A single glutamate, set in a helix of our target, meets the starting nanobody in several ways at once: through its backbone, through its charge and through the flank of its side chain. The target is 2-amino-5-formylamino-6-ribosylaminopyrimidin-4(3H)-one 5'-monophosphate deformylase from Methanosphaera stadtmanae. Every structure and binding effect here is a computed prediction, and none has been measured.

Here is the target: MSSNNIKLKYDSGNILSKDVHSIGIIALGSHRENHGAALPIDTDSKIAANVALNVATKTGATFLGIFYGATEYDYIKHGHHLKKDDLVNKQIIPQLINIKKQLNIKSVIIVNGHGGNNLIIEDIDKISKKTELKIIFNNSIIESEGPHACTGELSMGAVLGITDMTSLKEHENFIKHPEVGMVGLKEARDNEPIINKEALTIEKEGFEVNMILGQDMLENAQKEIINEVKKLL

And here is the starting nanobody: QLQLVETGGGLVKPGGSLRLSCVVSGFDLSYYYMAWVRQAPGKELEWVSSIHSARGRIYYEDSVKGRFTISTDNAKNTLYLQMSSLKPEDTAVYYCARVNRYGFYPTYWGQGTQVTVSS

Backbone model:
Amino acid sequence: MSSNNIKLKYDSGNILSKDVHSIGIIALGSHRENHGAALPIDTDSKIAANVALNVATKTGATFLGIFYGATEYDYIKHGHHLKKDDLVNKQIIPQLINIKKQLNIKSVIIVNGHGGNNLIIEDIDKISKKTELKIIFNNSIIESEGPHACTGELSMGAVLGITDMTSLKEHENFIKHPEVGMVGLKEARDNEPIINKEALTIEKEGFEVNMILGQDMLENAQKEIINEVKKLL
Amino acid sequence: QLQLVETGGGLVKPGGSLRLSCVVSGFDLSYYYMAWVRQAPGKELEWVSSIHSARGRIYYEDSVKGRFTISTDNAKNTLYLQMSSLKPEDTAVYYCARVNRYGFYPTYWGQGTQVTVSS
Repeated sequence: MSSNNIKLKYDSGNILSKDVHSIGIIALGSHRENHGAALPIDTDSKIAANVALNVATKTGATFLGIFYGATEYDYIKHGHHLKKDDLVNKQIIPQLINIKKQLNIKSVIIVNGHGGNNLIIEDIDKISKKTELKIIFNNSIIESEGPHACTGELSMGAVLGITDMTSLKEHENFIKHPEVGMVGLKEARDNEPIINKEALTIEKEGFEVNMILGQDMLENAQKEIINEVKKLL
Repeated sequence: QLQLVETGGGLVKPGGSLRLSCVVSGFDLSYYYMAWVRQAPGKELEWVSSIHSARGRIYYEDSVKGRFTISTDNAKNTLYLQMSSLKPEDTAVYYCARVNRYGFYPTYWGQGTQVTVSS
């Protein structure tokens, strides 16, 4: 029996369709956001990039990497963030214009891993008009993970291999790590009733690492974004 | 298709009870922040209660605490709000929503169901 000649059926992915490569998947996280003792400062970016890459791999959509900037609400005083307008006008729009020109992308799904980036939701229509791209801003990670640097992120981080299991006791030190559950962030708690209620719960009950929950959260985010890819075809 | 459909509203006398239901399709509600929000006539949207079923977290706005109970039936992908000891100030359109906890922004929500509490 002779050797097989193997040919790809489609341009780059050969999974969903010939046209799937015109759909770009890009992560939006935060590279400098305090996450206590047990999670790295770029947790948001690592989780978002993992989800984005997995969706691109499973669908054949073009993986576009990650934006390196992030924005944040004024009442959050840690990390390194841009003002919303600088993130949108100086980073997102120019990069998407270049990506469209170079790769002939028609639509983009932005996979958000950082809660502060919700400030740009109101600008998605403007970004879409200026870039002439159809844009979906996906918040599945944010809407499922719960309090900052707690069970959701610790669990997803453990699946990714970025949670430091030896630092979990120190992670409960809310004086040293006030961003964990936002327990020590008085201004954030005063401004957002649900943040305050979550912080009270974390103070009383703590958090855990649950690998099954982490895997399910990552998979559910991927499933939702895969469906968005299908709708764009 | 993501879809949230509220039912169970109606007219009730002060002190009465109602159970609101929200059937969700297109995502597994147990892994997301789900909420009931309401809008009284001439008022802004008000967060009432939220649940994250997979993490076992439930929260209530202070004015409804002890009177309202949020729950899910994960097998039916359905969110509930059991309301008791209803007051005239509870009169509103009630929405089932998947929410972003920052700023209580509803990402997906239904058409709403009217609750009217009057003698």

We number each chain sequentially, without an antibody scheme. That glutamate is the target's Glu143, held by the binder's Tyr32, Tyr33, Arg98 and Thr107. From here on, edited residues are the binder's, and the residues they touch are the target's. We compare each mutant with the parent, meaning the best design so far.

We begin with phenylalanine in place of both Tyr31 and Arg101. Tyr31, in CDR1, lies against Leu213, Asp216 and Asn220, hydrogen bonding to the aspartate. Arg101, in CDR3, touches Ile194, bonds to the Gly146 backbone and forms a salt bridge with Glu198. Binding-wise, this mutant is predicted to be improved, and it becomes the parent. Phe31 rests on Asp216, Met217 and Asn220, while Phe101 covers Gly146, Pro147, Ile194, Ile195 and Glu198. Burying nonpolar surface may outweigh the lost polar bonds, though neither edit can take sole credit.

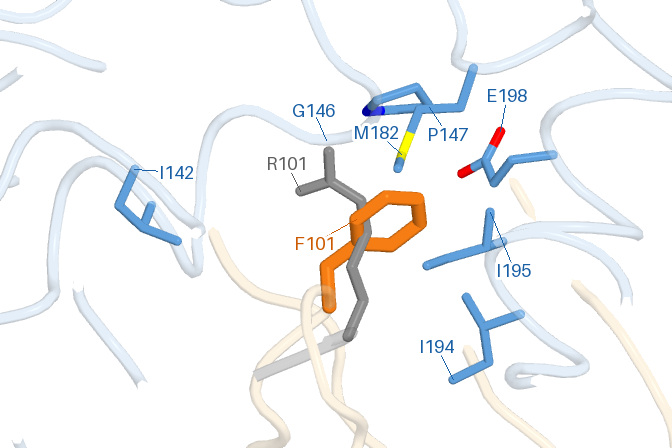
Phenylalanine (new, orange) in place of Arg101 (old, gray), with target residues in blue, including Ile194, Ile195 and Glu198. Each close-up shows one of several predicted models, with close polar atoms joined by dashes; the text goes by what most predictions agree on, which may be fewer bonds.

Next comes arginine in place of CDR3's Tyr102, which contacts Gly115, Asn118, Ile142, His148 and Met182. The edit probably makes no real difference to modelled binding, so the parent stays. Arginine pairs with Glu72 and hydrogen bonds to Tyr75, perhaps repaying the packing lost with the ring.

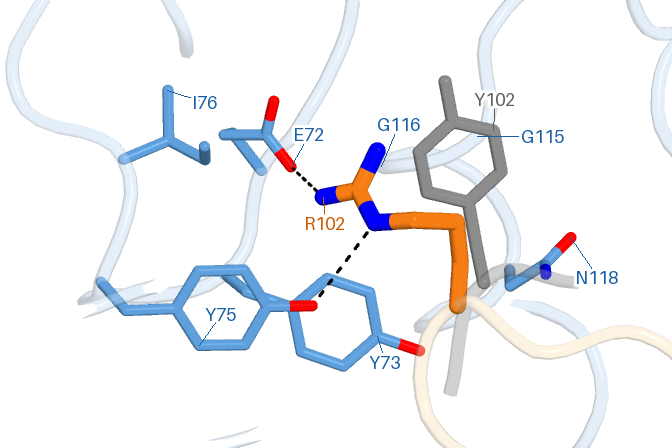
Arginine in place of Tyr102, near target Glu72, Tyr73 and Tyr75.

Now take leucine in place of both Arg55 and Phe101. Arg55, in CDR2, touches Gly146 and Met217 and pairs with Glu198, while Phe101 covers the patch around Ile194. If tested, this mutant is expected to finish far behind the parent. No reliable bound arrangement emerges. Losing the salt bridge could matter, but this pair alone cannot tell us.

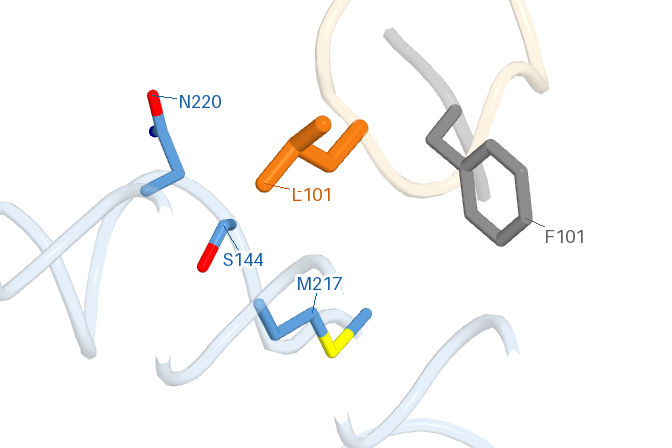
Leucine in place of Phe101, with the parent overlaid on the new pose and target Ser144, Met217 and Asn220.

Consider lysine in place of Tyr59, with asparagine in place of Gly103. The CDR2 tyrosine lies along Lys197 and hydrogen bonds to Glu198 and Thr201; the CDR3 glycine grazes Tyr73 and Glu192. Under these edits, predicted binding is much worse. The nanobody cannot be placed with confidence. Repulsion from the target's Lys197 and crowding at the glycine are both plausible.

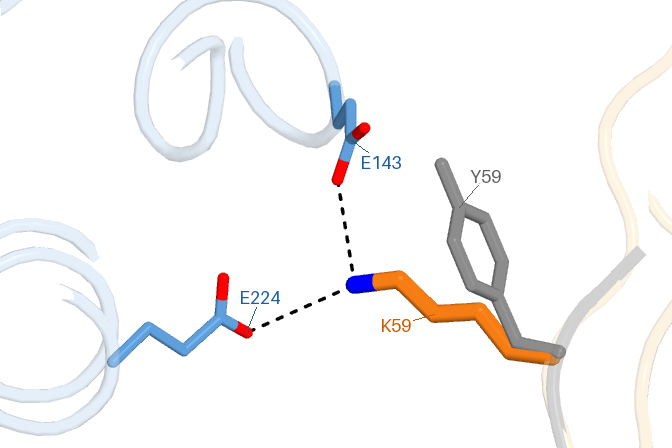
Lysine in place of Tyr59, with the parent overlaid on the new pose and target Glu143 and Glu224.

Here we have valine in place of Arg55, the partner of Glu198, and tyrosine in place of CDR3's Phe104, which leans on Glu192 and Ile194. Binding-wise, the mutant is computed to be impaired. It docks differently, with Val55 against Asp216, Glu219 and Asn220 and Tyr104 lacking a lasting partner. One or both original residues may help set the orientation.

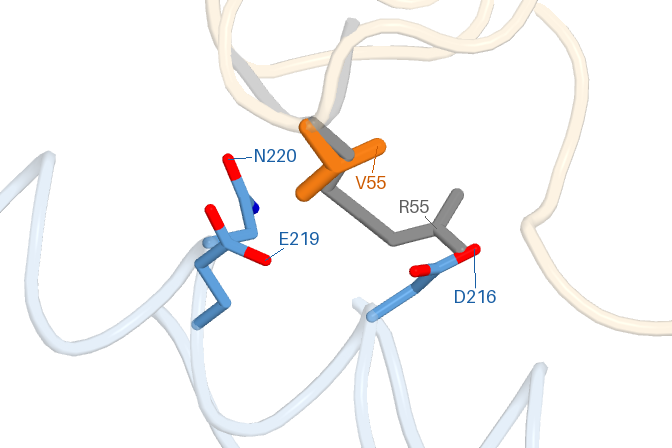
Valine in place of Arg55, with the parent overlaid on the new pose and target Asp216, Glu219 and Asn220.

Within CDR3, take lysine in place of Phe101 and serine in place of Tyr105. The phenylalanine covers Ile194 and Ile195, and the tyrosine brushes Asn118, Ile121 and Asn139. This pair probably impairs binding severely, by the prediction. No convincing complex forms, perhaps because both edits bring polar groups to the target's isoleucines.

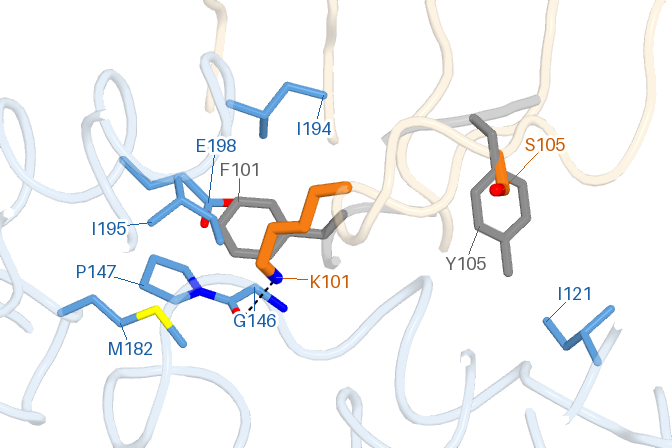
Lysine in place of Phe101 and serine in place of Tyr105, with target Ile121, Ile194 and Ile195.

In the same loop comes leucine in place of Asn100, with asparagine in place of Gly103. Asn100 hydrogen bonds to Asn118 and rests on Glu143; Gly103 skims Tyr73 and Glu192. In a test, we would expect this mutant to trail the parent badly. Leu100 meets Asn118 and Ile142, and Asn103 bonds to Tyr73. Those contacts do not explain so large a drop.

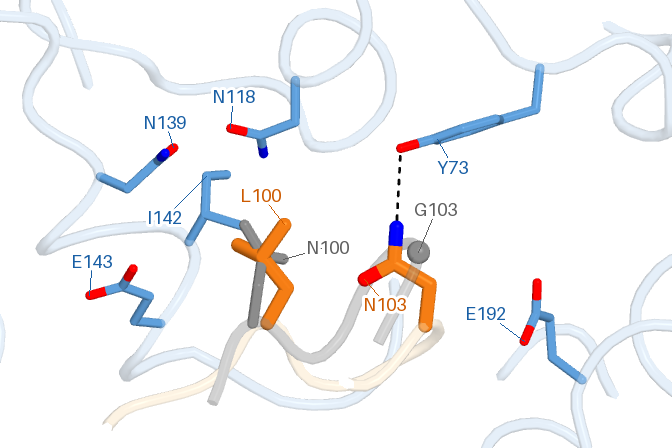
Leucine in place of Asn100 and asparagine in place of Gly103, with target Tyr73, Asn118 and Ile142.

What about leucine in place of Phe101 alone, on the patch spanning Pro147, Ile194 and Glu198? Under this edit, predicted binding is essentially unaffected, and the parent stays. Leucine keeps Gly146, Ile194 and Ile195, so a ring seems dispensable. That points to the Arg55 edit, alone or in combination, as the trouble in the double leucine mutant.

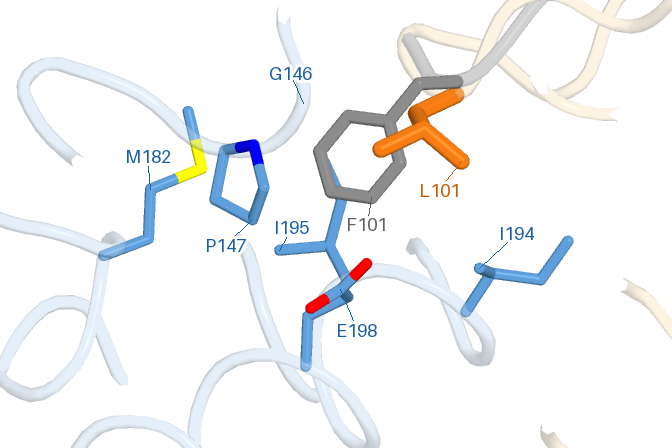
Leucine in place of Phe101, with target Gly146, Ile194 and Ile195.

We turn to tyrosine in place of Phe104, beside Glu192 and Ile194, and lysine in place of CDR3's Thr107, which hydrogen bonds to Glu143. Binding-wise, this mutant is predicted to be heavily impaired. Its placement is uncertain. Lysine may be too long to replace threonine against the glutamate, but the tyrosine's added hydroxyl is also a suspect.

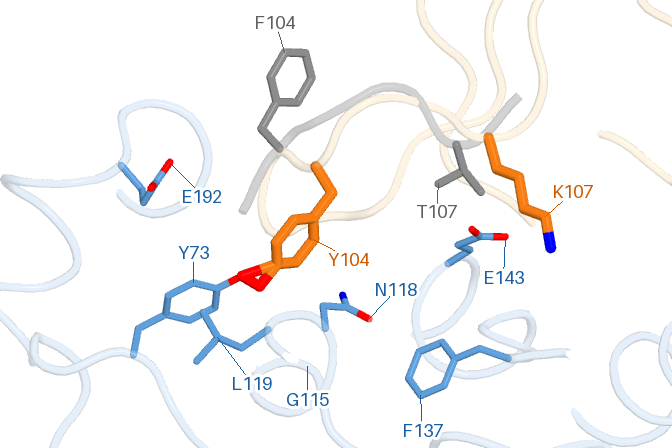
Tyrosine in place of Phe104 and lysine in place of Thr107, with target Tyr73, Glu143 and Glu192.

Now we have alanine in place of Asn100, the neighbor of Asn118 and Glu143. The edit probably improves binding, as modelled, and we carry it forward. Alanine only grazes Asn118, Ile142 and Glu143, while the binder's Tyr33 regains a backbone hydrogen bond with Glu143. A small nonpolar residue may let the surrounding loops settle better.

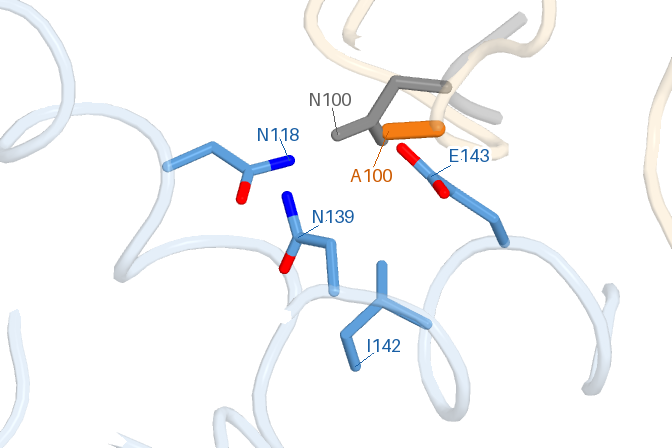
Alanine in place of Asn100, with target Asn118, Ile142 and Glu143.

Then comes valine in place of that lightly touching Ala100, with isoleucine in place of Phe101 on the Ile194 patch. If tested, this mutant is expected to come out ahead, so it becomes the parent. Val100 nestles against Ile142 and Glu143, and Ile101 against Ile194 and Ile195. Compact branched side chains seem to suit these isoleucines, though we cannot divide the credit.

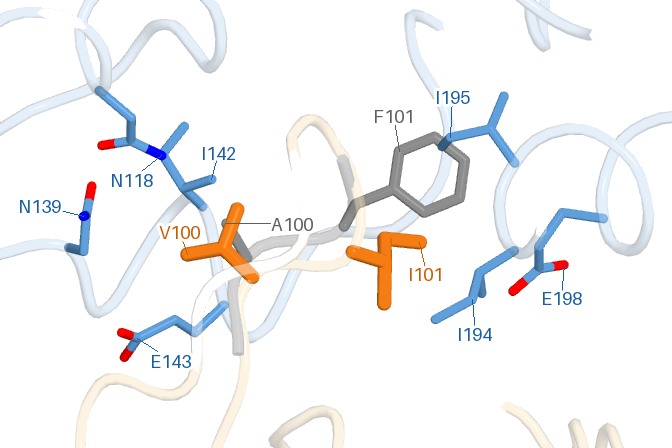
Valine in place of Ala100 and isoleucine in place of Phe101, with target Ile142, Ile194 and Ile195.

Take arginine in place of CDR2's Ala54, which just reaches Leu213, and leucine in place of Tyr105, which now sits on Ile121. Under these edits, computed binding is worse. Arg54 gains a salt bridge with Asp216, and Leu105 touches Asn118 and Ile121, so the new contacts offer no clear cause.

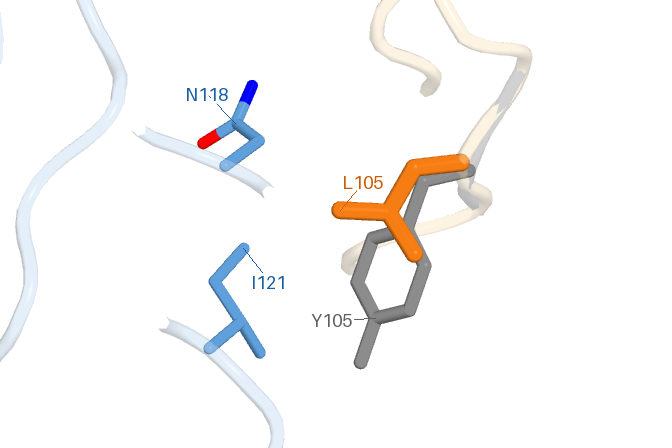
Leucine in place of Tyr105, with target Asn118 and Ile121.

Next is histidine in place of Gly103, whose backbone now hydrogen bonds to Glu192. Binding-wise, the modelled mutant is impaired. Histidine keeps that bond, adds another to Glu192 and meets Tyr73. Since extra contacts bring no benefit, the loop may need glycine's flexibility or small size.

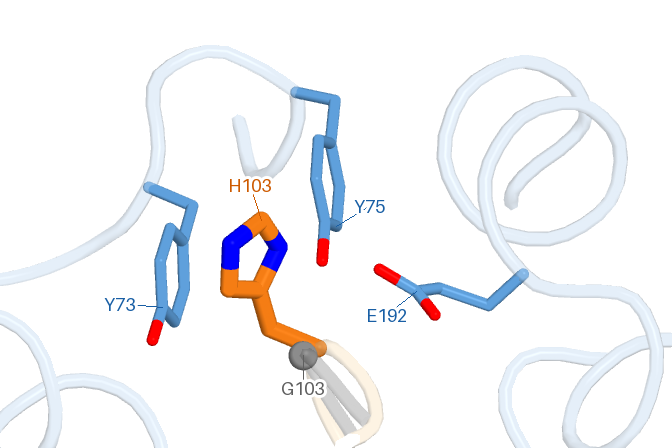
Histidine in place of Gly103, with target Tyr73, Tyr75 and Glu192.

Over in CDR1, we have lysine in place of Phe27, which scarcely reaches Glu224. The prediction is that this probably impairs binding. Lysine makes only glancing contact with Glu224 and Asn227. The interface explains little here; the ring may instead support the shape of its own loop.

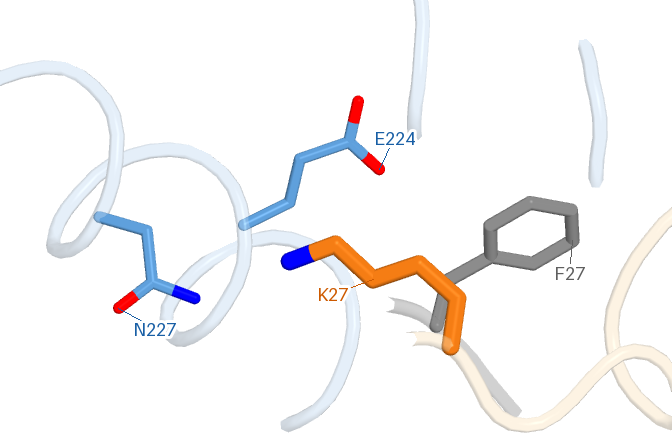
Lysine in place of Phe27, with target Glu224 and Asn227.

Consider histidine in place of Tyr33 and tyrosine in place of Val100. Tyr33, in CDR1, bonds to Glu198 and the Glu143 backbone, while Val100 touches Ile142 and Glu143. Put to a test, this mutant is predicted to fall far behind the parent. His33 keeps the backbone bond and adds one to Gly146, and Tyr100 meets Gly115 and Ile142. The target's Glu198 loses its bonds to binder positions 33 and 55. That loss, or bulk at 100, could be responsible.

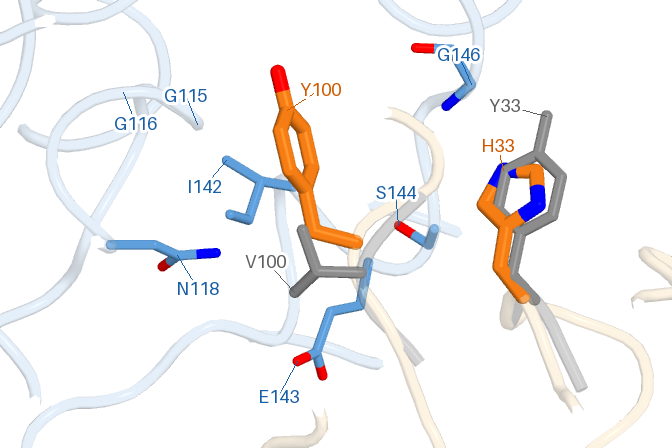
Histidine in place of Tyr33 and tyrosine in place of Val100, with target Gly115, Glu143 and Gly146.

Now take leucine in place of Tyr105 by itself, opposite Ile121. Under this edit, predicted binding is about the same, and we keep the parent. Leucine settles on Asn118 instead, apparently a fair trade. This suggests that Arg54 was the liability in the earlier pair, despite its salt bridge.

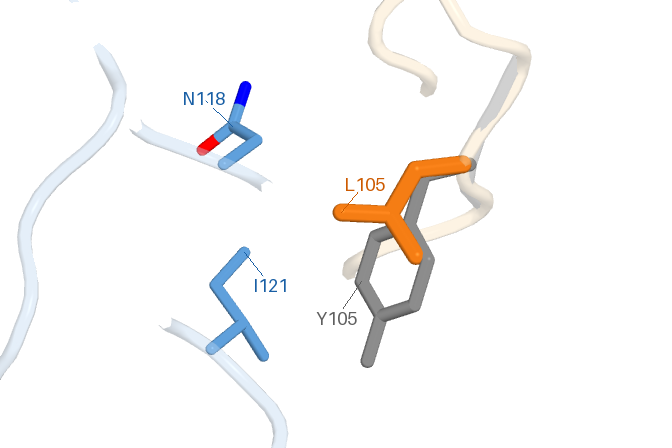
Leucine in place of Tyr105, beside target Asn118 and Ile121.

Here is lysine in place of Val100, against Ile142 and Glu143. Binding-wise, the mutant is predicted to be greatly impaired. No dependable docking emerges. Even with a glutamate nearby, this spot probably cannot accommodate a long, charged side chain.

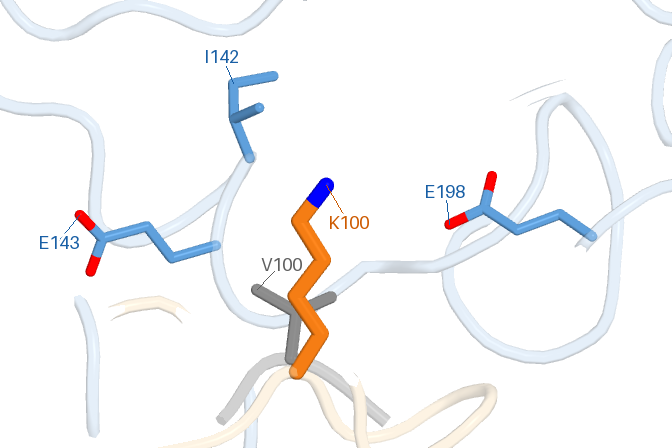
Lysine in place of Val100, with the parent overlaid on the new pose and target Ile142, Glu143 and Glu198.

Another mutant has asparagine in place of Val100, again by Ile142 and Glu143, and phenylalanine in place of CDR3's Pro106, which has no consistent target contact. Together they probably impair binding, as computed. Asn100 hydrogen bonds to Asn118 and Glu143, Phe106 stays unengaged, and the binder's Tyr33 loses its backbone bond. Either polarity at 100 or losing proline's stiffness may unsettle the fit.

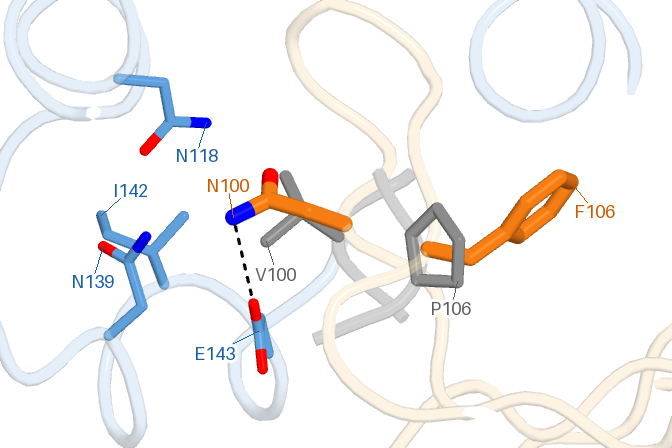
Asparagine in place of Val100 and phenylalanine in place of Pro106, with target Asn118, Ile142 and Glu143.

Now pair asparagine in place of Val100 with leucine in place of Phe31, whose ring covers Leu213, Asp216 and Asn220. If tested, this mutant is expected to come out behind the parent. Leu31 loses Leu213, and Asn100 exchanges Ile142 for a hydrogen bond to Asn118. Both give up nonpolar packing, a plausible cause.

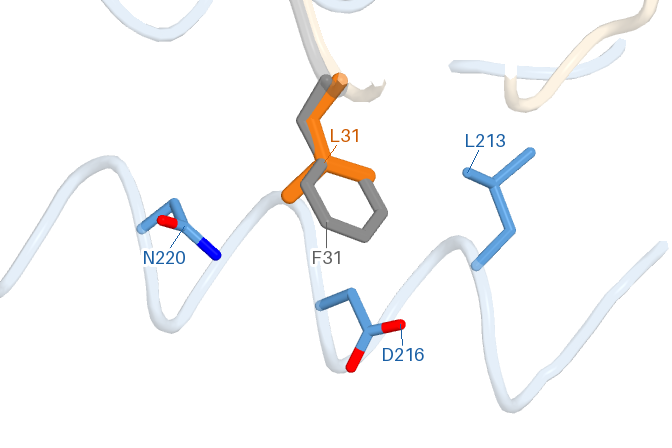
Leucine in place of Phe31, with target Leu213, Asp216 and Asn220.

The best design, then, has phenylalanine in place of Tyr31, valine in place of Asn100 and isoleucine in place of Arg101. Its interface is confidently modelled, and it is predicted to bind far better than the start.

Its sequence is: QLQLVETGGGLVKPGGSLRLSCVVSGFDLSFYYMAWVRQAPGKELEWVSSIHSARGRIYYEDSVKGRFTISTDNAKNTLYLQMSSLKPEDTAVYYCARVVIYGFYPTYWGQGTQVTVSS

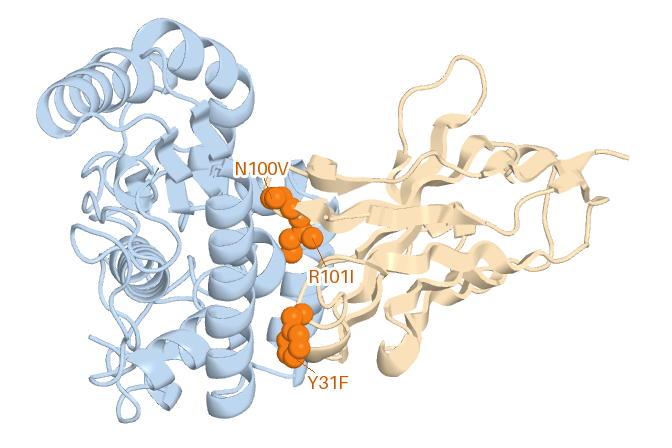
The whole final complex, with the target pale blue, the binder pale orange and side chains that differ from the start as orange spheres.

So what does this target want? The predictions favor polar anchors around a nonpolar stretch of CDR3. The target's Glu143 takes the binder's Tyr33 backbone, Arg98 and Thr107, while its Glu198 takes Tyr33, Arg55 and Tyr59. Binder position 100 does best small and nonpolar, against Ile142, and 101 hydrophobic, whether aromatic or aliphatic, against Ile194 and Ile195. The favored binder keeps glycine at 103 and phenylalanine at 27, 31 and 104, although the evidence for 31 and 104 comes only from paired edits.

There is room for arginine at binder position 102 or leucine at 105. But the predictions argue against lysine at 100, and less directly against bulk there, arginine at 54, or disturbing the partners of those two glutamates. An added hydrogen bond or salt bridge is not enough reason to expect tighter binding if the side chain does not suit its place.